A helix that sets glutamates beside an exposed isoleucine, flanked by polar loops, poses a mixed chemical problem. A binder must cover the nonpolar patch while giving the surrounding charges and backbone groups partners to replace the water they lose. The target here, the manganese transport regulator from Eubacteriales, presented such a site to an antibody Fv. All structures and binding outcomes described here came from computational prediction, not measurement.

Target sequence: MEKLTIAMQNYLETIYEIAVNNNDEHSGVRLSDIAAKLNVSKASVNNAISVLVNAGYVKSEKYQDVFLTENGIETAKLLTSRHEVIKKLFTDVLGVDDETANEDACAIEHVISREAIQKIKDFLDKHKN

Starting design: VH: QVQLQESGPGLVKPSETLSLTCTVSGFSLKDNFLHWVRQAPGKGLEWLGVIIEKILRYYNTPFTSRLTISVDTSKNQFSLKLSSVTAADTAVYYCARREDFALDHWGQGTLVTVSS VL: EIVLTQSPDFQSVTPKEKVTITCRASQSVNSNLHWYQQKPDQSPKLLIKHASTLESGIPSRFSGSGSGTDFTLTINSLEAEDAATYYCQQSSNDQLTFGQGTKLEIK

Co-folded model of the target and the binder:
Amino acid sequence: MEKLTIAMQNYLETIYEIAVNNNDEHSGVRLSDIAAKLNVSKASVNNAISVLVNAGYVKSEKYQDVFLTENGIETAKLLTSRHEVIKKLFTDVLGVDDETANEDACAIEHVISREAIQKIKDFLDKHKN
Amino acid sequence: QVQLQESGPGLVKPSETLSLTCTVSGFSLKDNFLHWVRQAPGKGLEWLGVIIEKILRYYNTPFTSRLTISVDTSKNQFSLKLSSVTAADTAVYYCARREDFALDHWGQGTLVTVSS
Amino acid sequence: EIVLTQSPDFQSVTPKEKVTITCRASQSVNSNLHWYQQKPDQSPKLLIKHASTLESGIPSRFSGSGSGTDFTLTINSLEAEDAATYYCQQSSNDQLTFGQGTKLEIK
């Protein structure tokens, strides 16, 4: 899996969220929808899309609609799952405030090991009941 | 326990539509990568396509005009339809799940013969 | 299309010997290369994912290595039950492809 910056992670997750809500695999995700949801310019979106295309997570021609690849979807799902596990540990166990826990989860999720994530998940399941 | 099982007619006439169903258990069809792969007798494996319901559908390029993959979550099934079949479509057809980027569980396969 | 070329196509091997199978990709697939075993009249079975990660339940005599375009599957001490056809498969793009297969038989 290619390493993603926090910014590129946010783009990929946003694209995935929009795609799931569209409920139609025949239409791509529009750059304008990405730009609106992240509150950034279309030029910034287009530059991010170039990075994601090179990483194999999306397909797009310049300024065209964006389509997720299998690898893009699986990576977005993995990042979202890791994010939520880490955030829950921080808020529910360690008492970190929601905004700080969210920012810390974003920073940690793509560098943390598979083993560590599994251990955290097992711990949370045990303490939940 | 994850299980996949192919079913469908074993014999299909040329020019007709081959129709197969994969019944799954032990995992949800929602948000899972669901693949079809085939193998002609004595030959290698050939990937046909993938679906994640309402999110993504990709087909192997030579099959784009003839292949349809669909999901029925109420029946825990996903399906393959291949139109205008010829003898070249005779193969064992497998359904499979993708997990962690690899095809980790496969059905047992079903032979479909295209013959007059 | 990313073409995967396996070598050799066929190998007759003696038990307890080391076996090496190669898979060469027509362009870089990074580490998105997986290995499957298929015994006669059975469905394929995942052995190794991400070039080198051994799937749960697979004997430790199996190992994989490589990245980019050149990959190797190794069986360090062949057992009779390892007689099978082995396939590499890439998942680096939306057009998944398999190698042509390598058949191993016991001498």

Residues are numbered sequentially along each chain, and the antibody's are marked VH or VL. In the starting model, VH Phe33 lay across the target helix, while VH Arg98 formed salt bridges with target Glu70 and Glu74. The second VH binding loop reached the target loop around Asp24, and the third VL loop met target Lys59 and Asn71.

The first step put asparagine in place of VH Lys54, which rested against target Asn23 and hydrogen bonded to Asp24, backbone to backbone. The modelled interaction became much weaker, and the starting design was kept. No reliable pose emerged to show why, although losing a positive charge beside an acidic loop was a plausible cause.

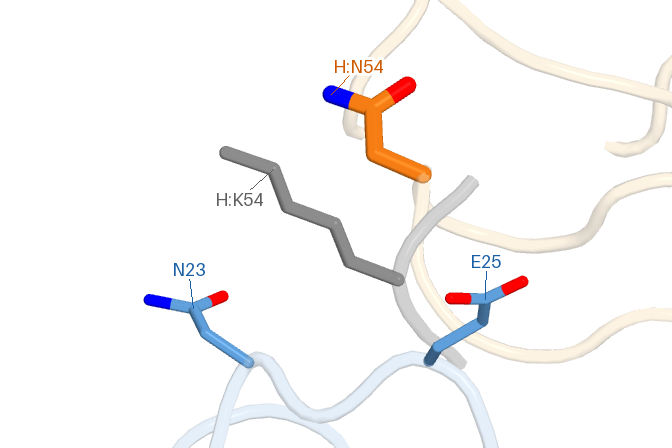
Asparagine (orange) in place of VH Lys54 (gray), with target Asn23 and Glu25 (blue). In every panel, a dashed line is a polar contact in that particular model; the text goes by what most predictions agree on, which may be fewer bonds.

Next came tyrosine in place of VH Phe33, whose ring covered target Glu70, Ile73 and Glu74. This greatly weakened the predicted interaction, so phenylalanine stayed. The variant could not be placed on the target with confidence. Tyrosine adds only a hydroxyl, which suggested that this spot lacked either room or a suitable partner for that group.

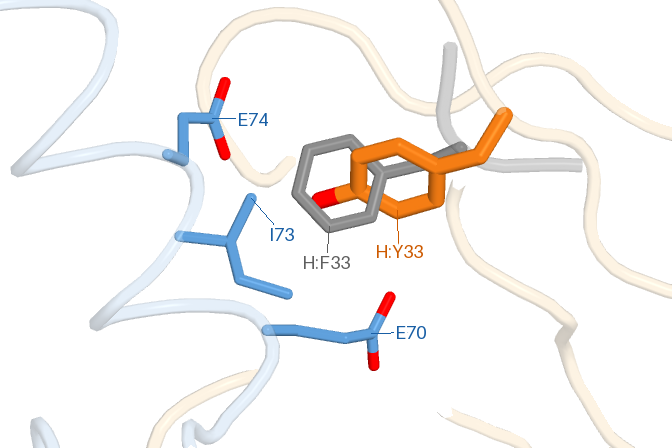
Tyrosine in place of VH Phe33, laid onto the earlier pose, with target Glu70, Ile73 and Glu74.

Tyrosine was then tried in place of VL Ser92, which only grazed target Asn71. The modelled interaction grew much stronger, and this variant became the best design so far. The tyrosine hydrogen bonded to the backbone of target Asn54 and lay against Gly56. Because glycine leaves the backbone exposed, the ring probably found an accessible surface beyond serine's reach. Elsewhere, VH Arg57 gained a hydrogen bond to target His26, and VL Asn32 to target Asn71.

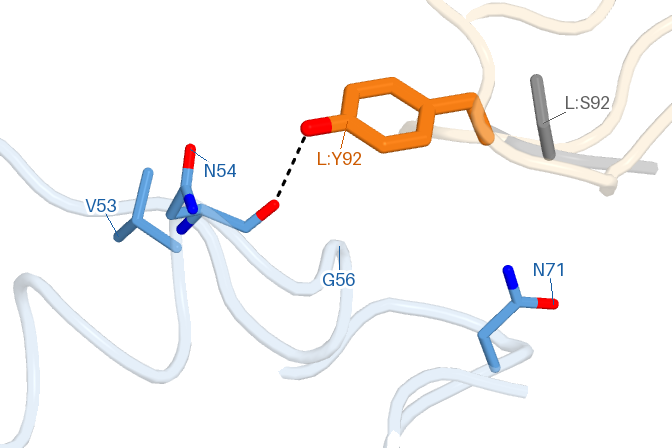
Tyrosine in place of VL Ser92, with target Val53, Asn54, Gly56 and Asn71.

With VL Tyr92 carried forward, histidine went in place of VH Arg57, which lay along target Glu25 and His26 and hydrogen bonded to the latter. The computed interaction was far weaker, and arginine was retained. Histidine made only glancing contact with His26. Being shorter and mostly uncharged, it was probably ill suited to reaching this acidic loop.

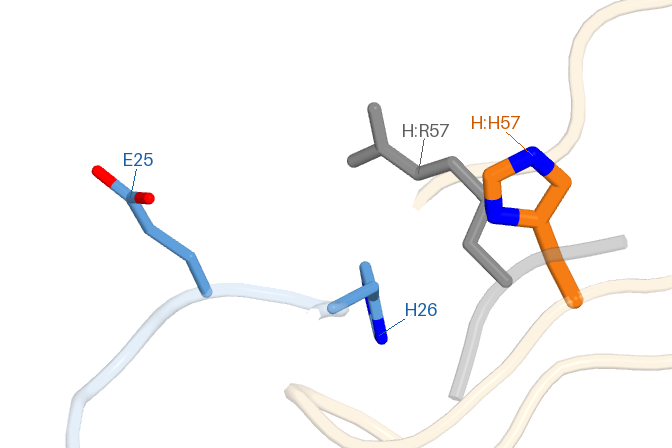
Histidine in place of VH Arg57, with target Glu25 and His26.

Asparagine in place of VH Lys54 was then tested on the design containing VL Tyr92. Here the lysine had a backbone hydrogen bond with target Glu25 as well as its contacts with Asn23 and Asp24. Again the modelled interaction weakened sharply, with no trustworthy pose, and the mutation was dropped. The gain in VL apparently could not make up for losing this lysine.

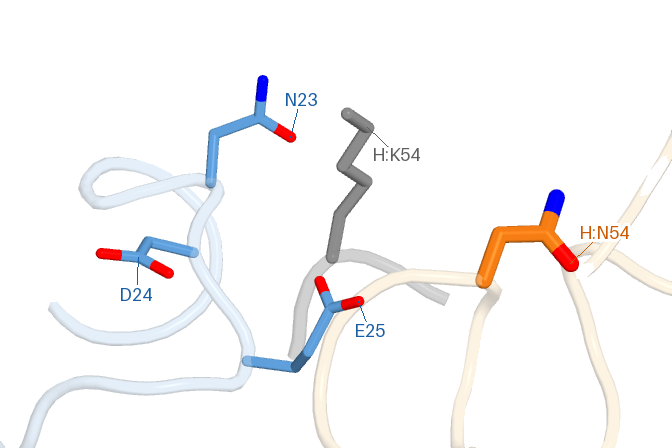
Asparagine in place of VH Lys54, laid onto the earlier pose, with target Asn23, Asp24 and Glu25.

The following step put glutamate in place of VH Tyr58, which leaned on target Lys59 and hydrogen bonded to the backbone of Leu68. The predicted interaction got weaker, so tyrosine remained. Glutamate formed a salt bridge with Lys59, but the bond to Leu68 disappeared, and VH Lys54 lost its contacts with target Asn23 and Asp24. A new charge pair seemingly did not repay those losses.

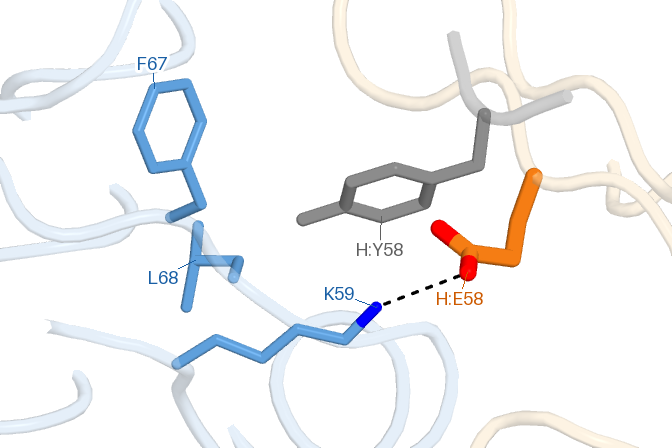
Glutamate in place of VH Tyr58, with target Lys59, Phe67 and Leu68.

Glutamine was next put in place of VH Phe101, which met target Glu74 through both packing and a backbone hydrogen bond. The result was a weaker modelled interaction, and the mutation was set aside. The hydrogen bond survived but the packing did not, and VL Tyr92 lost its hold on target Asn54 and Gly56. The phenyl ring may therefore have helped to seat VL against the target.

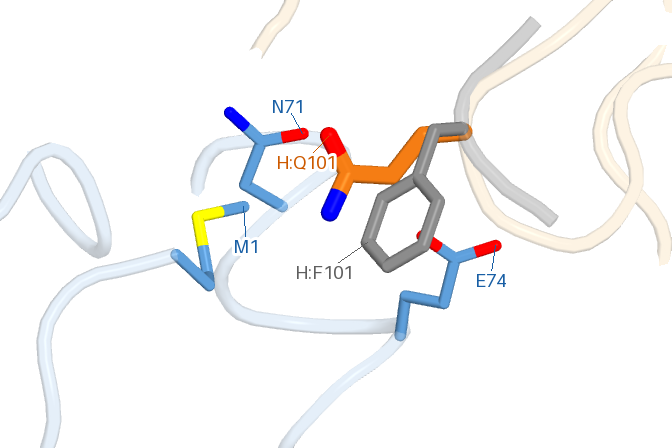
Glutamine in place of VH Phe101, with target Met1, Asn71 and Glu74.

Another step put leucine in place of VH Lys54, the residue lying along target Asn23 to Glu25. The computed interaction was much weaker than for the best design so far, which stood unchanged. There was no dependable pose to inspect, but the outcome suggested that hydrocarbon bulk could not substitute for lysine's flexible, charged side chain.

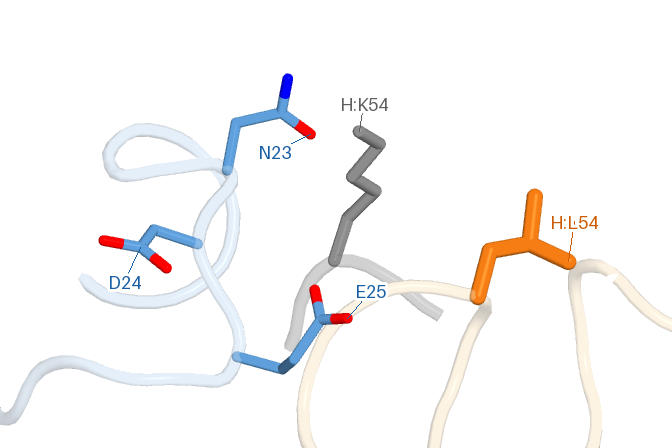
Leucine in place of VH Lys54, laid onto the earlier pose, with target Asn23, Asp24 and Glu25.

Tryptophan then went in place of VL Asp94, which sat against target Lys59 and formed a salt bridge with it. The modelled interaction weakened greatly, and aspartate was kept. The arrangement of the complex was left uncertain. Removing the lysine's charge partner, introducing a bulky ring, or both could have been responsible.

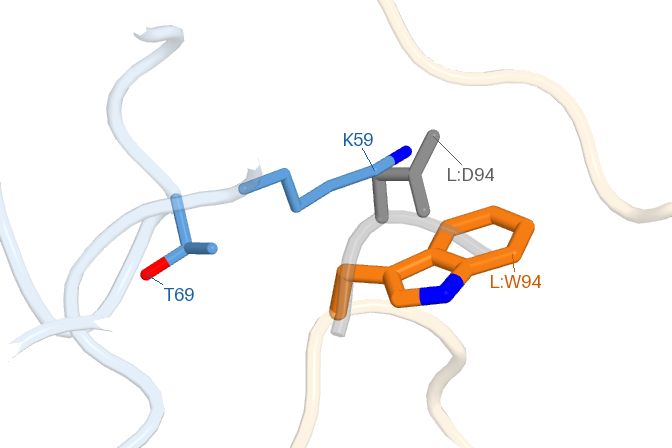
Tryptophan in place of VL Asp94, with target Lys59 and Thr69.

The next mutation was lysine in place of VH Arg57, the neighbor of target Glu25 and His26. Predicted interaction strength stayed about the same, and the design kept its arginine. Lysine still lay against both residues, though without the hydrogen bond to His26. Taken with the histidine result, this implied that length and positive charge mattered more than that particular bond.

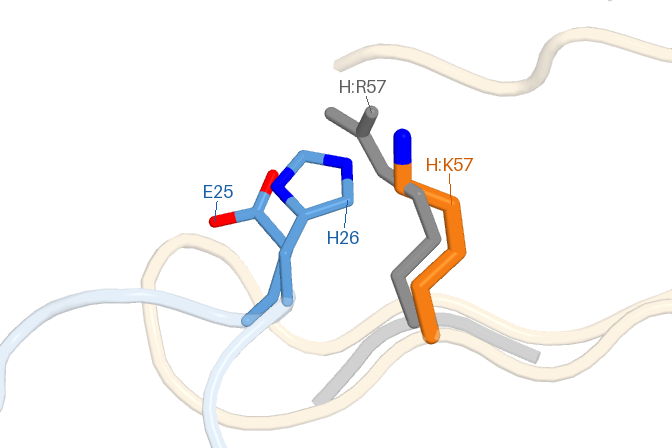
Lysine in place of VH Arg57, with target Glu25 and His26.

Asparagine was tried in place of VH Val50, which pressed against target Glu70. The modelled interaction became weaker, leaving valine in the design. Asparagine hydrogen bonded to Glu70, but VH Lys54 and VH Arg57 lost part of their contact with the acidic loop. A polar group must shed water to bond inside an interface, so the new bond may have offered too little to offset those losses.

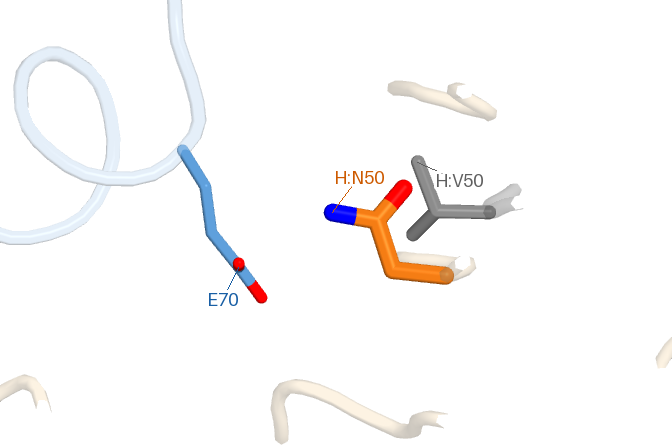
Asparagine in place of VH Val50, with target Glu70.

Then came tyrosine in place of VL Asn32, which hydrogen bonded to target Asn71. This strengthened the predicted interaction, and the variant, now with both VL tyrosines, became the best design so far. The ring rested against target Glu2 and Asn71, while VL Tyr92 gained a backbone hydrogen bond to Asn71 and VH Ile55 regained contact with target Ile73. Broader packing probably outweighed the hydrogen bond given up.

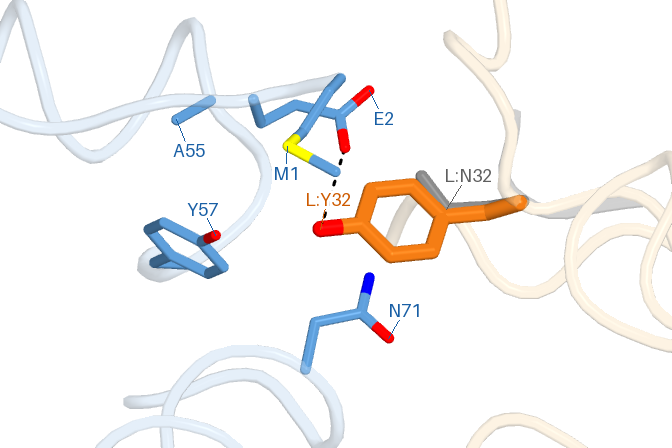
Tyrosine in place of VL Asn32, with target Met1, Glu2, Ala55, Tyr57 and Asn71.

On that background, leucine went in place of VH Ile52, which touched target Ile73. The computed interaction was essentially unchanged, and the mutation was not carried forward. Leucine contacted Ile73 too, suggesting that either branching pattern could cover this nonpolar patch.

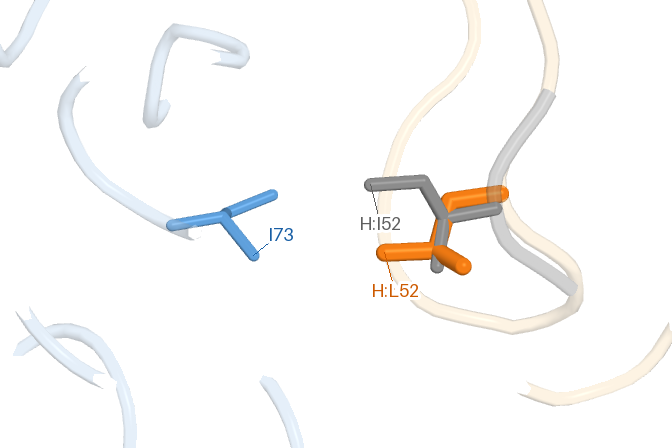
Leucine in place of VH Ile52, with target Ile73.

Tyrosine was next put in place of VH Lys54, which still engaged target Asn23, Asp24 and Glu25. A far weaker modelled interaction followed, so lysine stayed. The pose shifted, tyrosine found no consistent partner, and VH Ile55 and VH Leu56 came away from target Ile73. Polar, aliphatic and aromatic replacements had all fared badly, consistent with a need for lysine's charge or for the loop shape it supported.

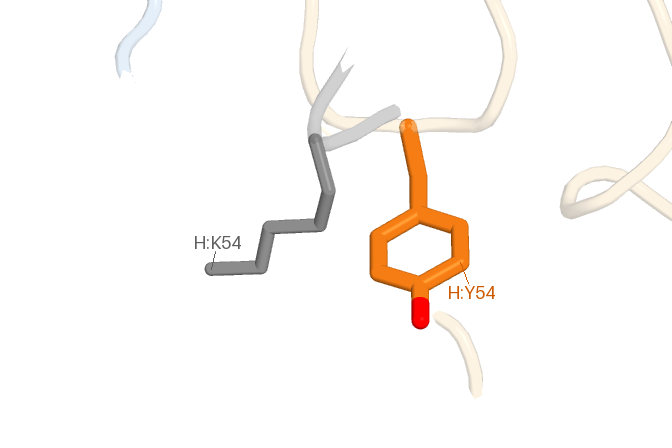
Tyrosine in place of VH Lys54, with the earlier binder laid onto the variant's pose.

A further step put arginine in place of VL Tyr32, whose ring lay against target Glu2 and Asn71. The predicted interaction became much weaker, and tyrosine was retained. Arginine merely brushed target Met1, Tyr57 and Asn71, forming no salt bridge with Glu2, and VL Tyr92 lost its hydrogen bond to target Asn54. Despite the nearby glutamate, this position appeared to favor a ring's packing surface over a positive charge.

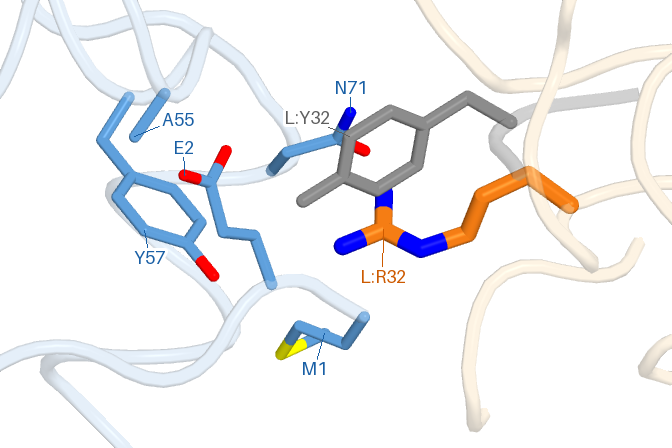
Arginine in place of VL Tyr32, with target Met1, Glu2, Ala55, Tyr57 and Asn71.

The best design overall carried tyrosine in place of VL Ser92 and tyrosine in place of VL Asn32. Its modelled interaction was much stronger than that of the starting design, and its interface was predicted with moderate confidence.

Final design: VH: QVQLQESGPGLVKPSETLSLTCTVSGFSLKDNFLHWVRQAPGKGLEWLGVIIEKILRYYNTPFTSRLTISVDTSKNQFSLKLSSVTAADTAVYYCARREDFALDHWGQGTLVTVSS VL: EIVLTQSPDFQSVTPKEKVTITCRASQSVNSYLHWYQQKPDQSPKLLIKHASTLESGIPSRFSGSGSGTDFTLTINSLEAEDAATYYCQQSYNDQLTFGQGTKLEIK

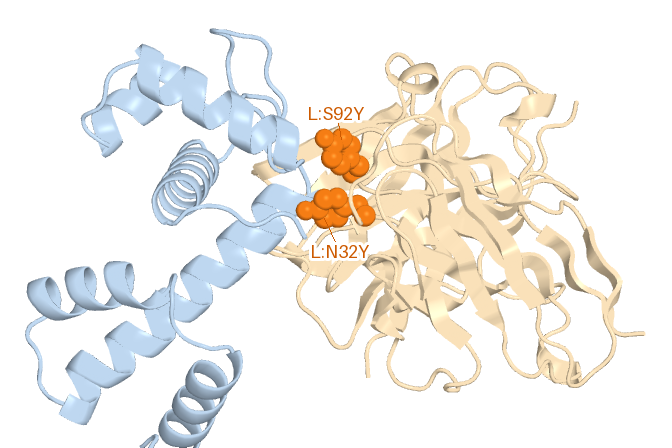
The whole final complex, with the target pale blue, the binder pale orange and the side chains that differ from the start as orange spheres.

Against this target, the predictions favored nonpolar cover for the helix bearing Glu70, Ile73 and Glu74: phenylalanine at VH 33 and VH 101, valine at VH 50, and isoleucine or leucine at VH 52. VH His35 and VH Arg98 supplied polar partners for the glutamates, although neither was varied. The target loop from Asn23 to His26 was best met by long, positive side chains, with lysine at VH 54 and arginine or lysine at VH 57. Around target Lys59, the preferred partners were aspartate at VL 94 and tyrosine at VH 58. Tyrosines at VL 92 and VL 32 extended the packing over target Gly56, Glu2 and Asn71.

The predictions argued most strongly against neutral replacements at VH 54, histidine at VH 57, an added hydroxyl at VH 33, tryptophan at VL 94 and arginine at VL 32. They also disfavored trading packing side chains for polar ones at VH 50, VH 58 and VH 101, even where the trade produced a new hydrogen bond or salt bridge.